Side-chain replacements in a nanobody designed against a Sphingomonadaceae peptidase-domain protein

The target was a peptidase S24/S26A/S26B/S26C domain-containing protein from Sphingomonadaceae, possibly a single domain of it. The site comprised an N-terminal loop, neighbouring strands and an acidic C-terminal tail.

Target sequence: MAAPFGLGDAERYFAIYIPGEAMEPRFRAGERVILDRIKPASINADVVVQLREDSGRSLWTIGRLSARNRSLIELMQYRDRVTSSIPHNKIKQIFPIIGMVDDDA

Starting nanobody sequence: QVQLVESGGGLVQAGGSLRLSCVVSGSISSSSTMGWYRQAPGKQRELVAAIITPGRKAYVDSVKGRFTISKDNAKKTVYLQMNSLKPEDTADYFCNLNRRLNNTDNVWGQGTQVTVSS

The predicted pose of the binder on its target:
């Protein structure tokens, strides 16, 4: 995960590069998105999910939060319309995508 | 010591425009990030836009395409041009300067109120 930008409130906001093509056409690989550490994710928001790992490795995934119930969430990835279910006990934190960083030449 | 003074807020009808100004007194390093935040009553202060470098700007999705952040180094002034204003843009708008690469050296202005009527 990329280092935080100096956005004035780096404890709340940070940015990552989109890894790969799974979220196309909404997000292209290499685009830089802004994540919010505090704002709750809403249904139909685009999110990044940090998973709990017993092995000590952190895994991350991305998708549209298409469903949430007491047992799990569902994420949809746009390119192939793949949906996956993630039990709540496997989730460390959900970060809504709230904006983008624009780069000029 | 660095101080920030915002101006340009006011009452405007939906669809209108305002230009906010933030005048900086004191020294600004080239590594400083400047930005605009807003806070509606009873809500947490949230990011609106930032200038990270002259060629790198950040916008939240709710304002992208409507708001433009810019900087005039000669006047030590950061601007927020707000077009196509909506009632949900109603808030106190604060200028911020972060003088370091971390979150521990922030300077805030006193804010300027923007009210957008329907």
């Amino acid at each position: 995960m990329a280092a935080p930008f100096g956005l004035g409130d780096a404890e709340r906001y940070f940015a990552i590069y989109i890894p790969g093509e799974a979220m196309e056409p909404r997000f292209r690989a290499g685009e830089r998105v802004i994540l919010d550490r505090i704002k709750p994710a809403s249904i139909n928001a685009d999110v990044v999910v940090q998973l709990r790992e017993d092995s000590g490795r952190s895994l991350w995934t991305i998708g549209r939060l298409s469903a949430r119930n007491r047992s799990l969430i569902e994420l949809m990835q746009y390119r192939d319309r793949v949906t996956s279910s993630i039990p709540h006990n496997k989730i460390k934190q959900i970060f809504p995508i709230i904006g983008m960083v624009d780069d000029d030449a | 010591q660095v101080q920030l003074v915002e101006s340009g807020g006011g009452l405007v009808q939906a669809g209108g425009s305002l230009r906010l100004s933030c005048v900086v007194s004191g020294s600004i390093s080239s590594s400083s990030t400047m930005g605009w935040y807003r806070q509606a009553p009873g809500k947490q202060r949230e990011l609106v836009a930032a200038i990270i470098t002259p060629g790198r700007k950040a916008y939240v999705d709710s304002v992208k395409g409507r708001f433009t952040i810019s900087k005039d180094n000669a006047k030590k002034t950061v601007y927020l041009q707000m077009n196509s204003l909506k009632p949900e843009d109603t808030a106190d708008y604060f200028c911020n300067l972060n003088r370091r690469l971390n979150n521990t050296d922030n300077v805030w202005g006193q804010g300027t109120q923007v009210t957008v009527s329907s």

All structures and effects on binding were computed predictions, and none was measured. Numbering is sequential along each chain, with no antibody scheme, and residues belong to the nanobody unless assigned to the target.

Initially, Thr33, Tyr37, Ile52, Asn98 and Asn106 met the target loop from Phe5 to Asp9. The backbones of Gly55, Lys57, Tyr59 and Asp61 paired with those of target Asp104, Asp102, Met100 and Ile98, respectively. Each mutant was made from, and compared with, the best design so far, termed the incumbent.

Arg56 to Gly with Ala58 to Pro, both in CDR2, ranked far worse than the starting design. Arg56 had rested against target Val101 and formed a salt bridge with target Asp103, while Ala58 grazed a hydrophobic patch. The mutant could not be placed reliably. Losing the arginine, or putting proline into a backbone-paired segment, may have been responsible.

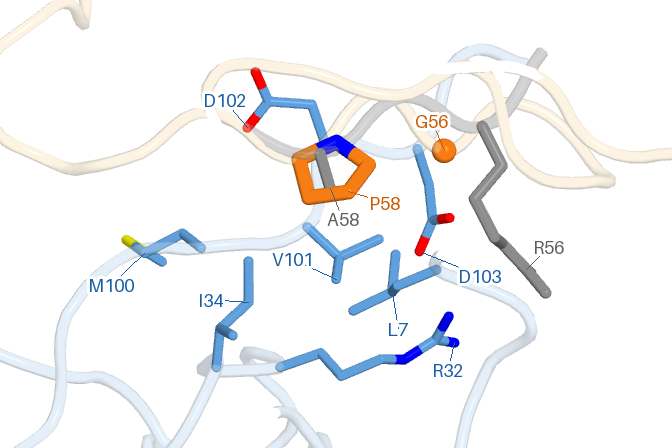
Arg56 to Gly and Ala58 to Pro on the earlier pose, with old side chains gray, new ones orange and target residues, including Val101 and Asp103, blue. Throughout, dashed lines are the polar contacts of just the one model drawn; a bond that most other predictions lack is treated as absent in the text.

Thr33 to Leu in CDR1 and Lys57 to Phe in CDR2 were together predicted to destabilize the complex greatly. Thr33 had hydrogen-bonded to the backbone of target Gly6, which a leucine side chain cannot do. Lys57 had bonded through its main chain, so its contacts suggested no obvious penalty. No dependable pose emerged to clarify either effect.

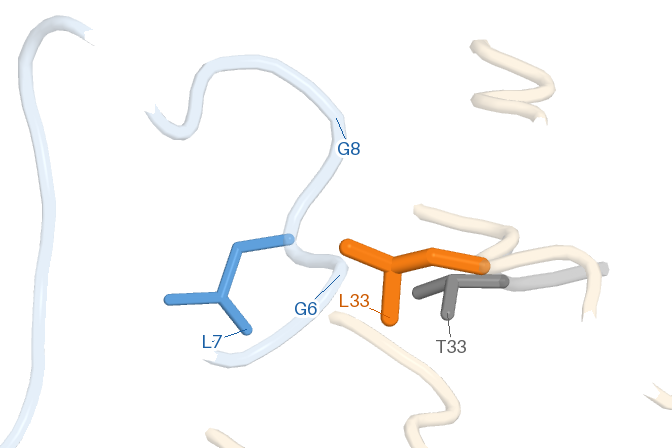
Thr33 to Leu on the earlier pose, beside target Gly6, Leu7 and Gly8.

In CDR3, Asn98 to Asp with Asn106 to Asp left the ranking about level, and neither was kept. Both positions still lay against target Gly8. Asp98 added contact with target Gly6 and a hydrogen bond to the target Leu7 backbone, but position 106 and Thr33 lost their bonds to that loop. These changes may have cancelled out.

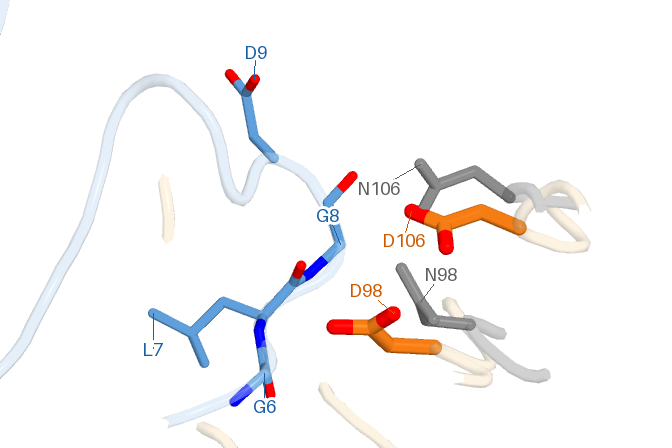
Asn98 to Asp and Asn106 to Asp, with target Gly6 through Asp9.

A mutant combining Thr53 to Pro in CDR2 and Asn103 to Asp in CDR3 ranked better and became the incumbent. Neither new residue touched the target steadily, although Asn103 had brushed target Ala10 and Glu11. Gly55 also lost its bond to target Asp104, and Arg56 its contact with target Val101. The contacts therefore did not explain the gain.

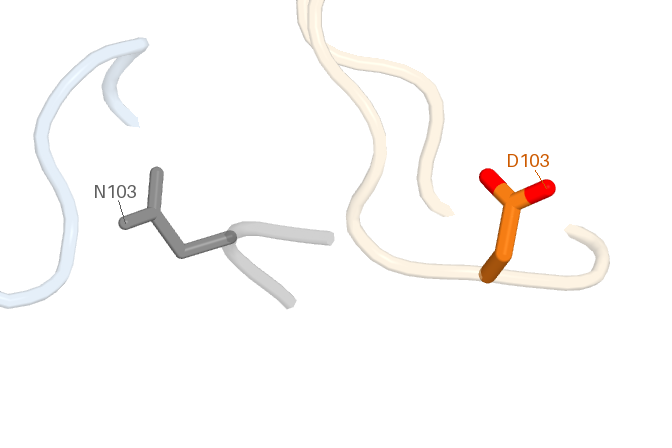
Asn103 to Asp, with the old binder laid onto the new pose and no target residue close enough to draw.

Gly55 to Ile with Arg56 to Glu underperformed in silico. In the incumbent, Gly55 had no steady partner and Arg56 sat near the like-charged target Arg32. Glutamate might have relieved that repulsion, yet the mutant had no reliable binding geometry. The nearby target aspartates may have disfavored another acid, or isoleucine may have strained the CDR2 turn.

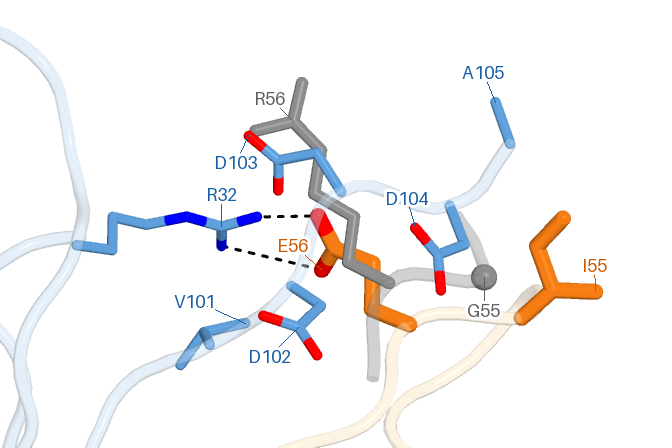
Gly55 to Ile and Arg56 to Glu, with target Arg32 and Val101 through Ala105.

Pairing Arg56 to Gly with Lys57 to Gln was expected to give a much weaker binder. The complex was too uncertain to show whether position 57 still bonded to the target Asp102 backbone. Both replacements removed positive charge beside the target's acidic tail, which plausibly cost more than was gained by ending the repulsion from target Arg32.

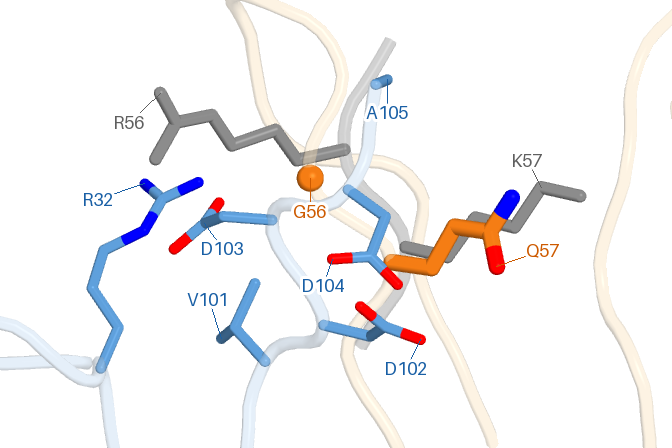
Arg56 to Gly and Lys57 to Gln, near target Arg32, Asp102 and Asp103.

Ala50 to Ser in CDR2 with Asn98 to Gly ranked about the same, leaving the incumbent in place. Position 50 lost a marginal contact with target Leu7. Gly98 gave up a hydrogen bond to that residue's backbone and only skimmed target Gly8. Thr33 left target Gly6, while Arg56 regained target Val101. Asparagine at 98 thus appeared dispensable.

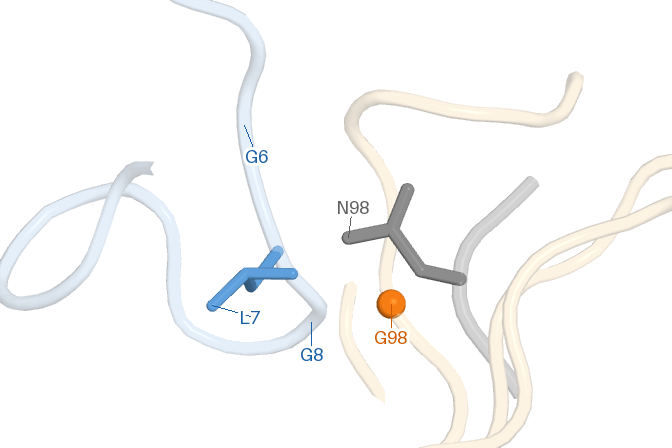
Asn98 to Gly, beside target Gly6, Leu7 and Gly8.

Gly55 to Arg and Lys57 to Arg together made little difference in silico and were not retained. Arg55 only just reached target Asp104, and Arg57 preserved the backbone pairing with target Asp102. Arg56 gained contact with target Arg32 and Val101, while Tyr37 lost its bond to target Asp9. Neither new arginine formed a salt bridge, so extra positive charge near the tail seemed insufficient.

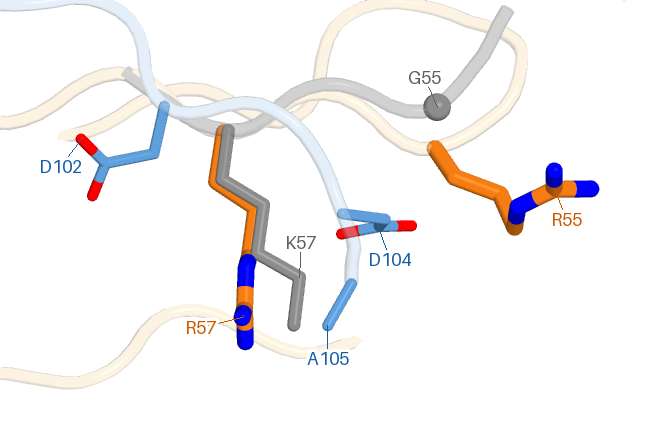
Gly55 to Arg and Lys57 to Arg, with target Asp102, Asp104 and Ala105.

The single replacement Asn98 to Tyr was predicted to stabilize the complex and was carried forward. Asparagine had hydrogen-bonded to the target Leu7 backbone, whereas tyrosine lay across target Gly6, Leu7 and Gly8. Glycines leave the main chain exposed, and a flat aromatic ring probably covered this surface better than a small amide could.

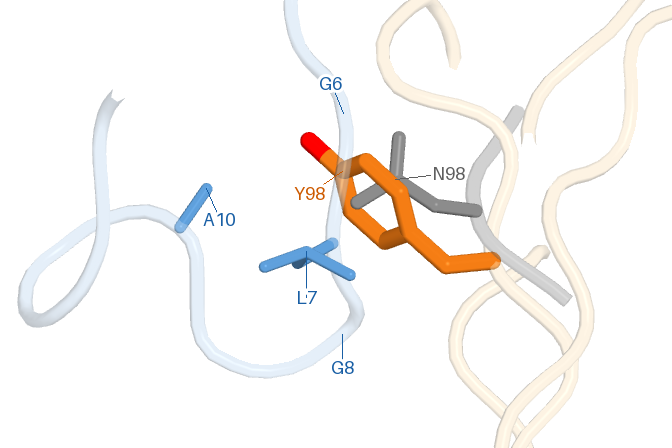
Asn98 to Tyr, with target Gly6, Leu7, Gly8 and Ala10.

Tyr59 to Trp in CDR2 with Asn96 to Lys in CDR3 ranked worse. Trp59 kept the backbone bond to target Met100 and added contact with it and target Asp102. However, Lys96 lost the asparagine's bond to the target Gly8 backbone, and Tyr37 lost its bonds to target Gly8 and Asp9. Disturbing this polar network may have outweighed the larger ring's contacts.

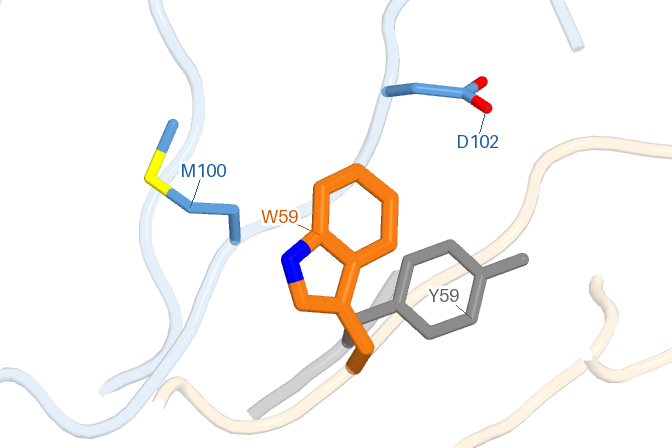
Tyr59 to Trp, beside target Met100 and Asp102.

With Arg56 to Glu and Asn106 to Gln, the nanobody underperformed severely in silico, and its position on the target became uncertain. In the incumbent, Arg56 formed a salt bridge with target Asp103, which glutamate would tend to repel. Asn106 had bonded to the target Gly8 backbone, and the longer glutamine may have fitted there less well.

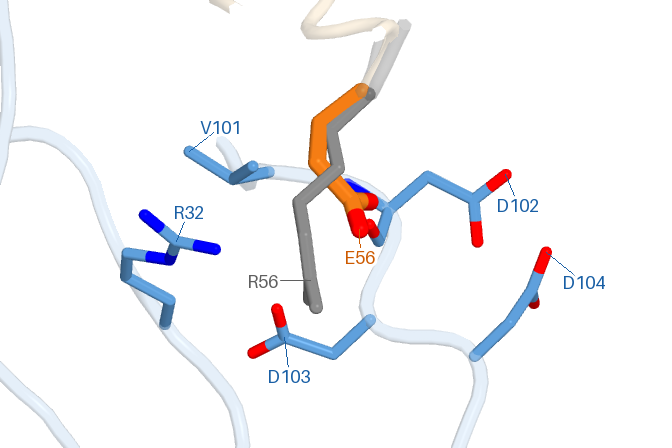
Arg56 to Glu on the earlier pose, near target Arg32, Val101 and Asp103.

The mutant carrying Asn96 to Arg and Tyr98 to Trp was expected to be a weaker binder. Arg96 traded the hydrogen bond to target Gly8 for a salt bridge with target Asp9. Trp98 bonded to the target Leu7 backbone but no longer covered target Gly6, and Thr33, Tyr37 and Ile52 all lost loop contacts. The bulkier pair may have unsettled the loop's fit.

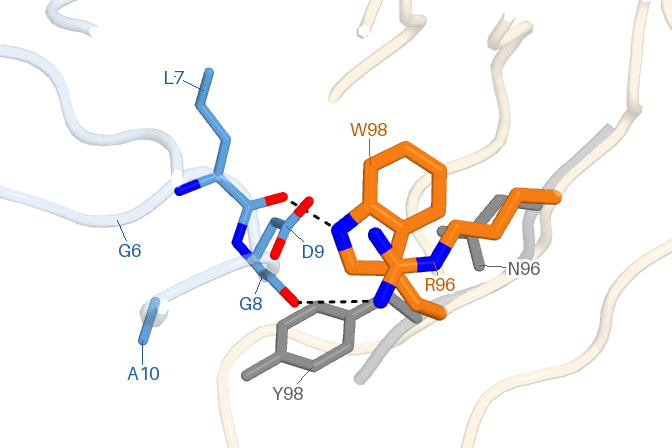
Asn96 to Arg and Tyr98 to Trp, with target Gly6 through Ala10.

Arg100 to Lys with Asn106 to Asp, both in CDR3, outperformed the incumbent in silico and replaced it. Arg100 had lacked a steady partner, and Lys100 merely brushed target Ala3 through Gly6. Asp106 lost the bond to target Gly8 and sat near the like-charged target Asp9. The benefit may have been indirect: Arg45 gained a salt bridge with that aspartate, Tyr37 met target Tyr13, and Arg56 bonded to the target Asp103 backbone.

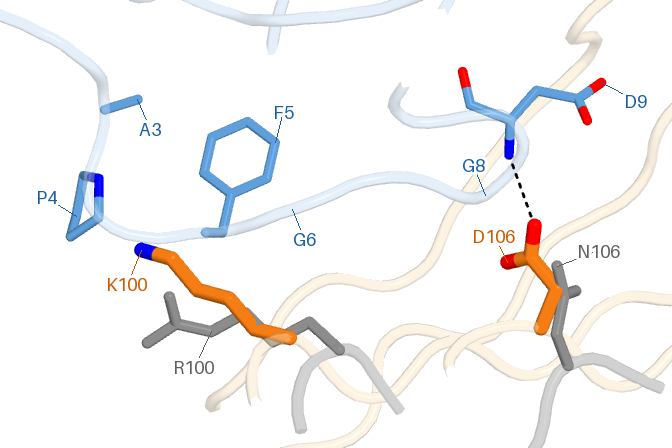
Arg100 to Lys and Asn106 to Asp, with target Ala3 through Gly6, Gly8 and Asp9.

Tyr98 to Asp with Lys100 to Ser was predicted to destabilize the complex substantially. Tyrosine had spanned target Gly6, Leu7, Gly8 and Ala10, of which aspartate retained only Gly8. Ser100 had no steady partner, and the newly gained bonds of Arg45 and Arg56 disappeared. Reduced coverage of the loop was a likely cause, although the replacements were not tested separately.

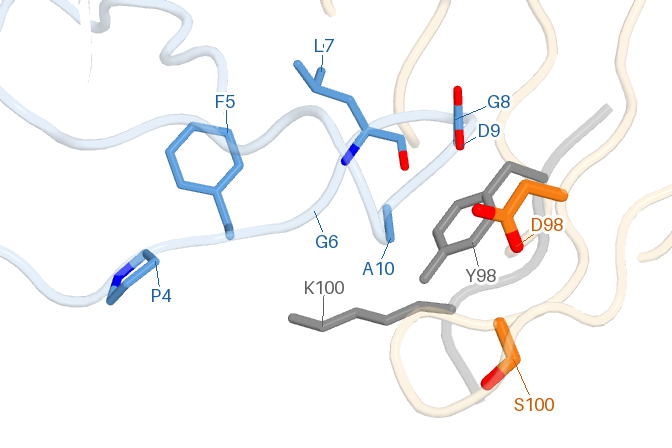
Tyr98 to Asp and Lys100 to Ser, along target Pro4 through Ala10.

Arg56 to Lys with Tyr98 to Phe ranked far worse. Both were conservative replacements, yet the pose shifted. Lys56 touched target Val101 without bonding to the target Asp103 backbone, Phe98 made no steady contact, and Arg45 and Asp61 lost their salt bridges. Positive charge and aromaticity were apparently not enough, suggesting a role for the guanidinium group, the hydroxyl or both.

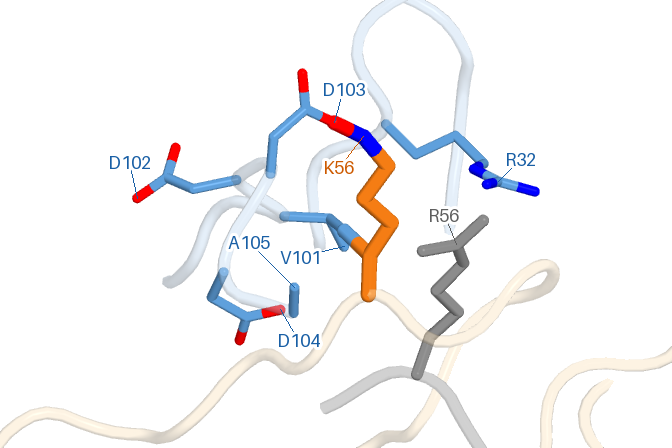
Arg56 to Lys, with target Arg32 and Val101 through Ala105.

Combining Arg56 to Tyr and Tyr98 to Leu produced a large drop in ranking, with no trustworthy model of the complex. Tyrosine at 56 removed the charged group that had faced the target's acidic tail, while leucine at 98 offered the target loop neither a flat ring nor a hydroxyl. Either loss could have contributed.

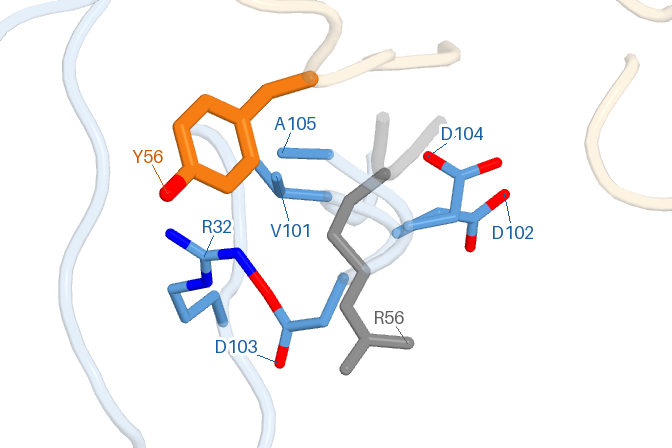
Arg56 to Tyr, near target Arg32, Val101 and Asp103.

Pro54 to Gly in CDR2 with Lys100 to Glu was expected to give a stronger binder, and both were kept. Position 54 had no steady contact before or after, and Glu100 gave up lysine's glancing contacts. Elsewhere, Leu47 settled against target Leu7 and Val60 against target Ile98. A more flexible CDR2 may have allowed this fit, but no direct contact explained the gain.

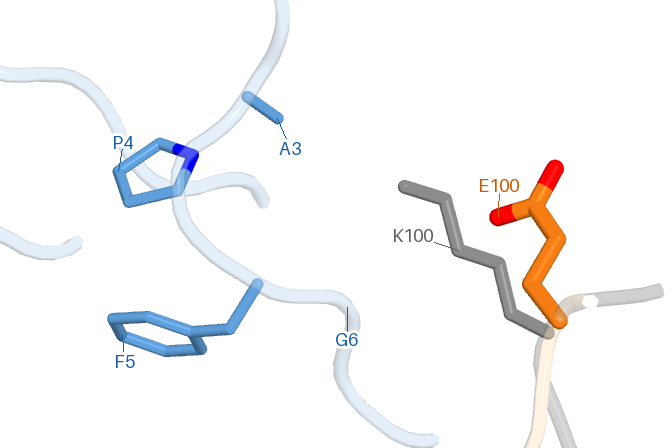
Lys100 to Glu, with target Ala3 through Gly6.

This mutant was the best design overall, ranking far better than the start with a confidently predicted interface. Its net replacements were Thr53 to Pro, Pro54 to Gly, Asn98 to Tyr, Arg100 to Glu, Asn103 to Asp and Asn106 to Asp.

Final sequence: QVQLVESGGGLVQAGGSLRLSCVVSGSISSSSTMGWYRQAPGKQRELVAAIIPGGRKAYVDSVKGRFTISKDNAKKTVYLQMNSLKPEDTADYFCNLYRELNDTDDVWGQGTQVTVSS

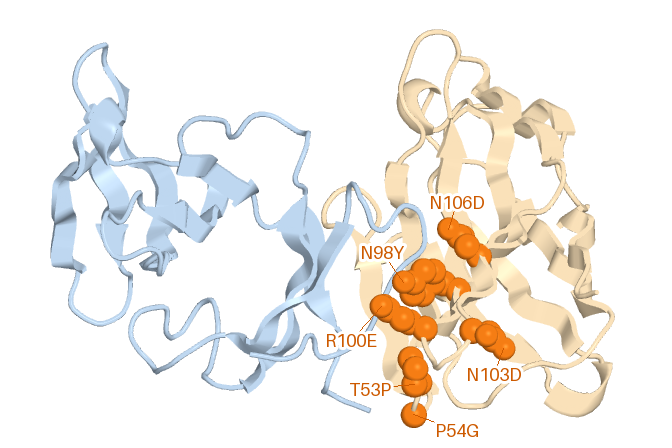
The final complex, with the target pale blue, the nanobody pale orange and side chains that differ from the start as orange spheres.

The predictions favored a binder that held both ends of the target chain. Near the C terminus, positions 57, 59 and 61 supplied backbone pairing, while the hydrophobic Ile52, Ala58 and Val60 covered target Val101 and Ile98. Arginine appeared preferred at 56, beside the acidic tail, despite the nearby target Arg32. Every mutant lacking it ranked worse, though each also carried another replacement.

At the N-terminal loop, the predictions favored tyrosine at 98, the only replacement shown to help on its own. It was supported by hydrogen bonds from Thr33 and Tyr37, a salt bridge from Arg45, and nonpolar contacts from Leu47 and Trp108. Other gains came in pairs, mostly at positions with little direct contact. The changes to avoid, all inferred from double mutants, included replacing Arg56 or Tyr98, placing long basic side chains at 96 and, less certainly, introducing proline at 58 or bulky hydrophobic residues at 33 and 57.